# Design review: a minibinder against a Megamimivirinae arylamine N-acetyltransferase

Target, arylamine N-acetyltransferase from Megamimivirinae: MLALLQHLMIEFISNHAFSNKDYFTKNNLPDFQPDLIIRKTMTHKYGICMELNYIFCDILQRNGFDSRLIKCYKLNPKTNEFYDIYHLAIIVEISRIKYFVDVGFGEYFVEPVLLVNGKKTGNISVKNIPESCDNYSMYDLLIDSVLILRIVDSAVDVQDINKNYCKFFSSKPCDFPLCRILFERIYNPLTGTFDVVKSTCKL

Starting binder, 76 residues: MSLEEIERLYSRFLKFLSPEERKSQRKIMRKNIRAYYGFNKNDPDDEKISDEDLYAIFSFLLLLKALQRFINEESR

The site was mostly helical. The binder's third helix lay across hydrophobic target residues, including L4, L8, F12, I38, M42 and I59, and met the target's polar H7, E11, H16, R39, D58, R62 and N63. The first two binder helices and the loop between them reached target M1, L4 and N63. All structures and outcomes here were computed predictions, not laboratory measurements.

Each variant carried edits to the parent, meaning the best binder design at that point.

## 1. I28K and N32L

In binder helix 2, I28 rested against target N63, and N32 hydrogen-bonded to it. Given both edits, the binder was predicted to bind far worse, and the parent stayed. No reliable pose emerged. A charge replacing a hydrophobic contact, or the removal of a hydrogen-bonding amide, may have been responsible.

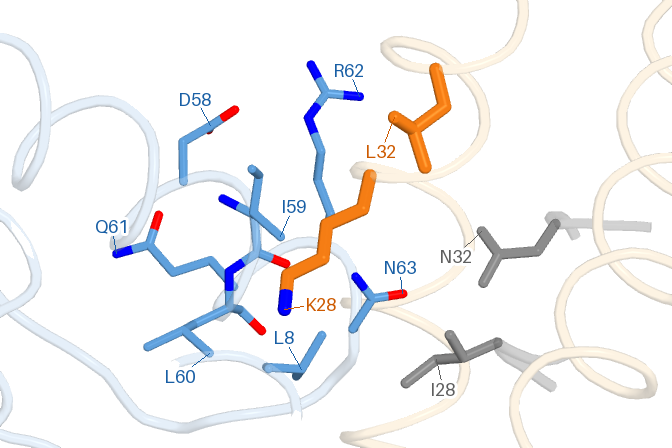
I28K and N32L laid onto the parent's pose near target I59, R62 and N63, with old side chains gray, new ones orange and target residues blue. The close-ups each come from a single predicted structure, whose polar contacts are dashed; the text counts only contacts that most of the models share.

## 2. L67I

Binder L67, in helix 3, contacted target L4. The edit was classified as roughly neutral for predicted affinity and was not kept. Isoleucine only grazed L4, suggesting that close packing mattered little here as long as the side chain stayed aliphatic and similar in size.

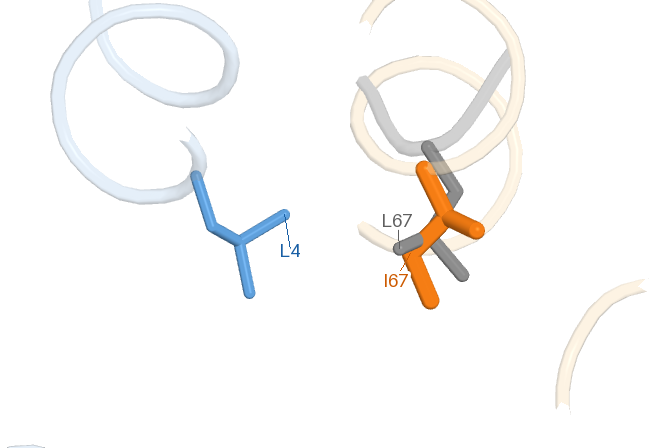
L67I beside target L4.

## 3. F13R

Binder F13, in helix 1, also lay against target L4. The F13R form performed far worse than the parent in the predictions and was dropped. It could not be placed on the target with confidence. Arginine probably suited the leucine surface poorly, and losing the ring may also have disturbed the binder's own packing.

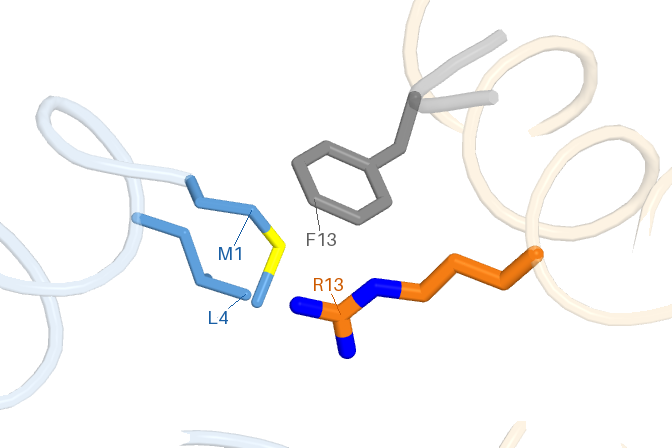
F13R laid onto the parent's pose beside target M1 and L4.

## 4. I28V

This edit shortened binder I28, the helix 2 residue resting on target N63. Calculations indicated that it favored complex formation, and the variant became the parent. Valine still touched N63, so the contacts did not explain the gain. A smaller β-branched side chain may simply have fitted more easily.

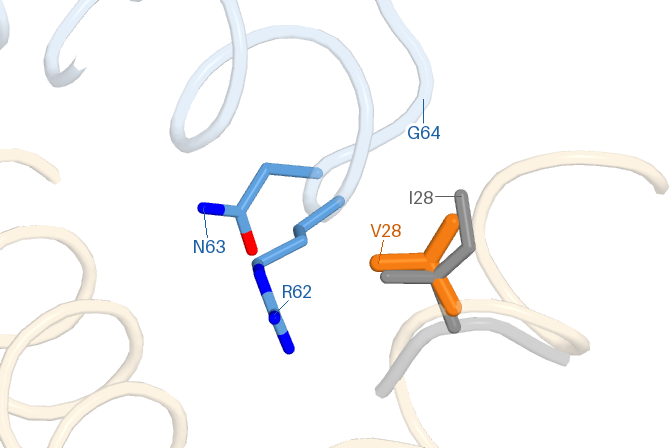
I28V near target R62, N63 and G64.

## 5. D51Y and K65Y

In binder helix 3, D51 formed a salt bridge with target R39, and K65 lay against target E11. The variant was modelled as much the weaker binder and was discarded. Each tyrosine touched the same partner, but the salt bridge disappeared. Binder Y55 also lost its packing with target D58 and I59, as did binder L62 with target F12. Removing either complementary charge, or adding bulk, could have unsettled the helix.

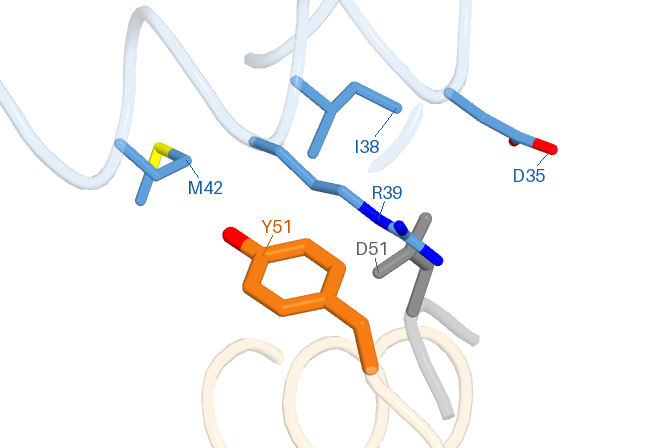
D51Y among target D35, I38, R39 and M42.

## 6. S50D and F70Y

Binder S50, in a loop, had no persistent target contact, while F70 in helix 3 covered target A3 and H7. With these edits, the binder was expected to bind far worse, so neither was kept. The aspartate found no stable partner, and the tyrosine retained the old ones. The contacts left this large drop unexplained.

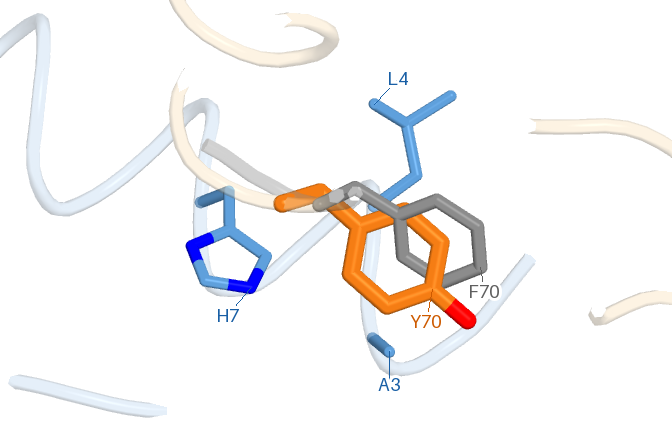
F70Y beside target A3, L4 and H7.

## 7. S24V and R69A

Binder S24, in helix 2, made no lasting target contact. R69, in helix 3, touched target H7 and formed a salt bridge with target E11. The pair was computed to enhance affinity and was carried forward. Valine brushed target G64, and alanine kept the H7 contact without the salt bridge. That bridge appeared dispensable, although neither edit could be credited alone.

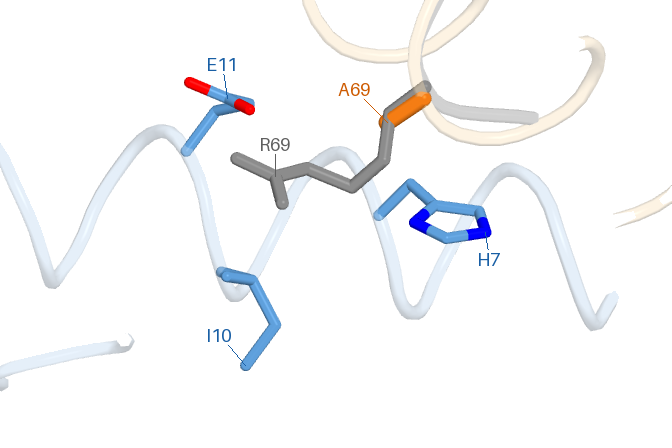
R69A near target H7, I10 and E11.

## 8. Y55M and A66H

In binder helix 3, Y55 nestled among target I38, M42, D58, I59 and R62, hydrogen-bonding to D58, while A66 sat against target H7 and L8. In the predictions, this form fell far below the parent, which was retained.

Methionine reached only target I38, D58 and R62, without the hydrogen bond. Histidine kept H7 but traded L8 for a hydrogen bond to target E11. Among other shifts, binder D51 approached the like-charged target D35, and binder S59 lost its bond to target N63. Losing the broad ring or crowding the alanine's position may have displaced the helix.

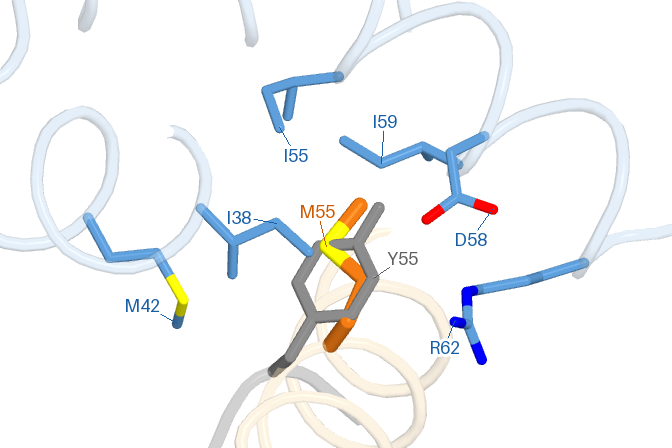
Y55M among target I38, M42, D58, I59 and R62.

## 9. L67Y and E73M

Toward the end of binder helix 3, L67 touched target L4 and E73 hydrogen-bonded to target H7. Calculations indicated that the edits strongly disfavored complex formation, and they were set aside. The variant had no dependable pose. Tyrosine may have been too bulky beside L4, or the glutamate's hydrogen bond may have been needed.

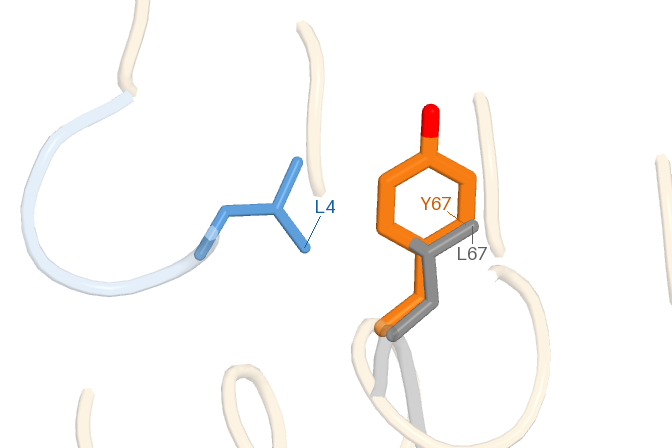
L67Y laid onto the parent's pose beside target L4.

## 10. D51E and F58Y

In binder helix 3, D51 paired with target R39, and F58 lay against target H16, M42 and I59. The variant was predicted to be the stronger binder and became the parent. Glutamate preserved the salt bridge and added packing against R39. Tyrosine preserved the ring's contacts and added a hydrogen bond to H16. Either could have helped, since each extended an interaction while keeping its underlying chemistry.

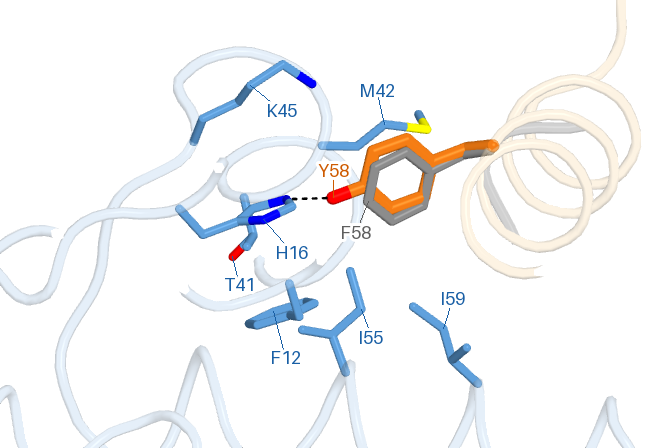
F58Y near target H16, M42, K45 and I59.

## 11. S50T and L63M

Binder loop residue S50 had no regular target partner, whereas L63 in helix 3 met target L4, L8 and N63. Given these edits, the binder was expected to bind much as before, and the parent stayed. Threonine gained no stable contact and methionine kept leucine's partners, although binder Y58 stopped packing against target H16. Methionine seemed an adequate hydrophobic substitute.

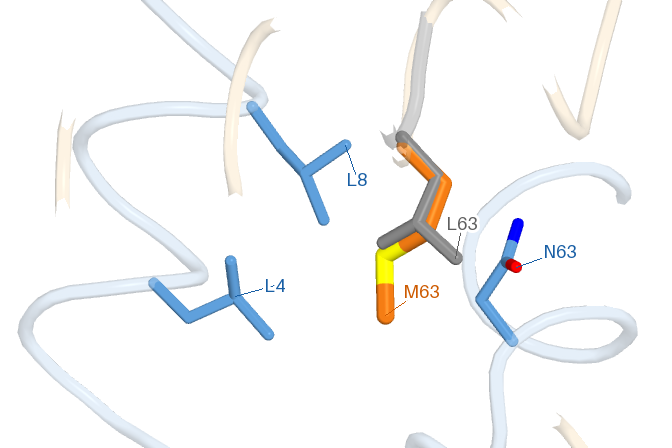
L63M among target L4, L8 and N63.

## 12. E52V and L62Y

In binder helix 3, E52 formed a salt bridge with target R62, and L62 sat among target L8, E11, F12 and I59. The pair was classified as reducing predicted affinity and was not adopted. Valine lost touch with the target. Tyrosine kept only E11 of leucine's partners and hydrogen-bonded to target H16, while binder Y58 lost packing with target H16 and I59. The missing salt bridge, poorer hydrophobic burial or competition between the tyrosines could have contributed.

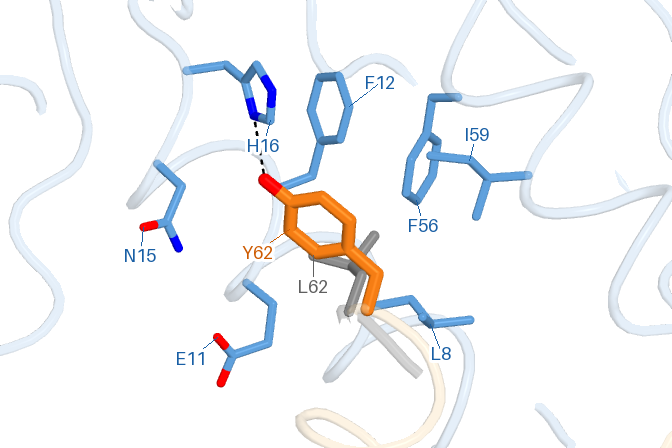
L62Y near target L8, E11, F12, H16 and I59.

## 13. L63M

Binder L63, against target L4, L8 and N63, was now edited alone. This form performed on a par with the parent in the predictions, so leucine stayed. Methionine again touched the same residues, supporting the inference that either flexible methionine or branched leucine could fill this space.

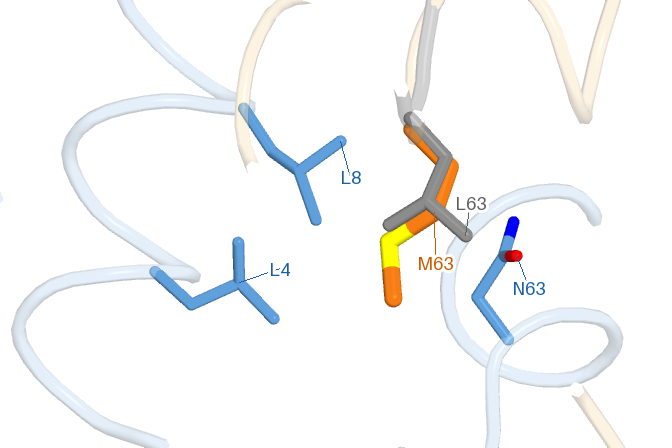
L63M beside target L4, L8 and N63.

## 14. N32Y and Y55F

Binder N32, in helix 2, hydrogen-bonded to target N63. Binder Y55, in helix 3, contacted target I38, M42, I55, D58, I59 and R62 and hydrogen-bonded to D58. Calculations indicated that the edits made complex formation far less favorable, and both were dropped.

The new tyrosine still bonded to N63, but binder S59 no longer did. Phenylalanine kept the ring's neighbors but lost the D58 bond. The missing hydroxyl was a plausible cause, as was crowding around target N63.

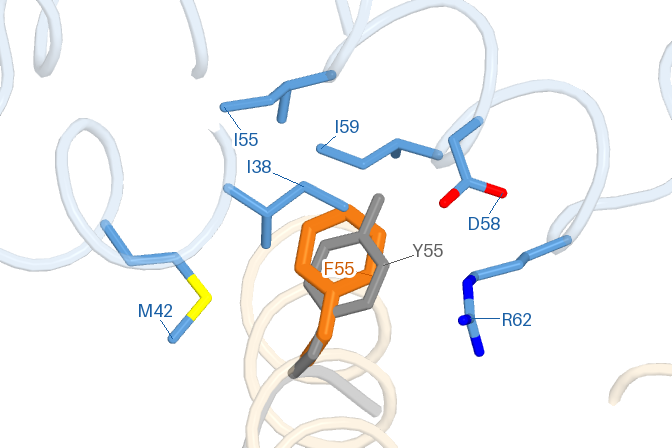
Y55F among target I38, M42, I55, D58, I59 and R62.

## 15. L17M

Binder L17, in the loop after helix 1, touched target M1. The variant was modelled as a far weaker binder and was discarded. Methionine still reached M1, but binder E21 lost its contact there, while binder Y58 gained one with target I55. These small shifts hardly explained so large a drop. Leucine's shape may have helped hold the loop in place.

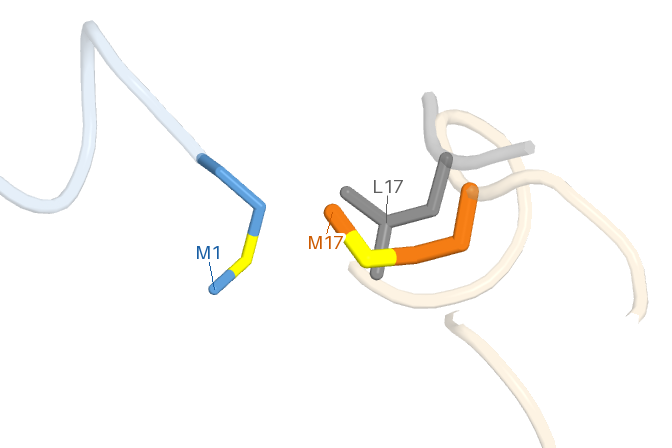
L17M beside target M1.

## 16. S59N and L67I

In binder helix 3, S59 hydrogen-bonded to target N63 and L67 rested on target L4. With both edits, the binder was predicted to bind about equally well, and the parent stayed. Asparagine maintained the bond, isoleucine again only skimmed L4, and binder Y58 gained contact with target I55. Preserving each position's polar or aliphatic character probably made the pair tolerable.

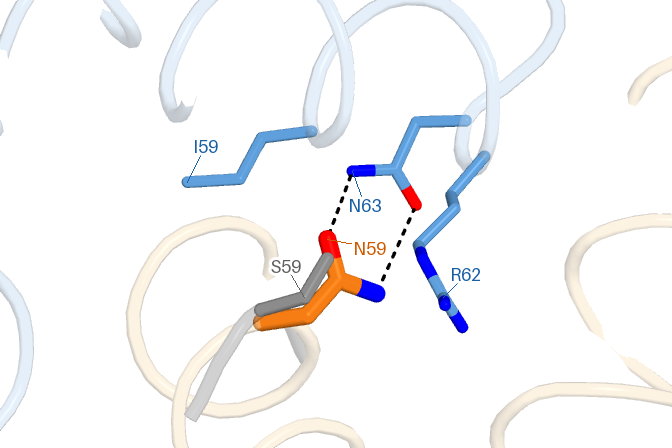
S59N near target I59, R62 and N63.

## The resulting design and the target's preferences

The best design came from variant 10 and carried S24V, I28V, D51E, F58Y and R69A. It was predicted to bind far better than the start, with a confidently modelled interface.

Final binder: MSLEEIERLYSRFLKFLSPEERKVQRKVMRKNIRAYYGFNKNDPDDEKISEEDLYAIYSFLLLLKALQAFINEESR

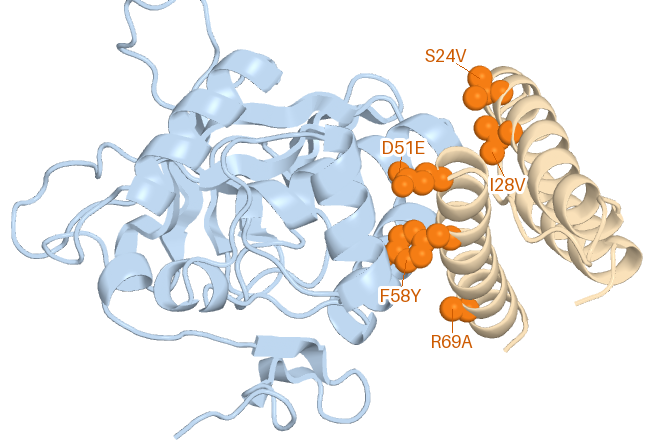
The whole final complex, with the target pale blue, the binder pale orange and side chains that differ from the start as orange spheres.

The predictions favored a hydrophobic face on binder helix 3, edged with polar partners. Tyrosines at binder positions 55 and 58 covered target M42 and I59 while bonding to target D58 and H16, respectively. The favored face also had leucine at 62, leucine or methionine at 63, alanine at 66 and 69, and leucine or isoleucine at 67. Acidic residues at 51 and 52 matched target R39 and R62.

Around target N63, the predictions favored a compact valine at binder position 28 and modestly sized hydrogen-bonding side chains at 32 and 59. Near target M1 and L4, they favored keeping binder F13 and L17.

The clearest edits to avoid were F13R and L17M, each sharply unfavorable alone. Replacing binder Y55, or introducing tyrosine at 32, 51, 62, 65, 67 or 70, also accompanied weaker predicted binding, but only in paired edits, which left individual blame uncertain.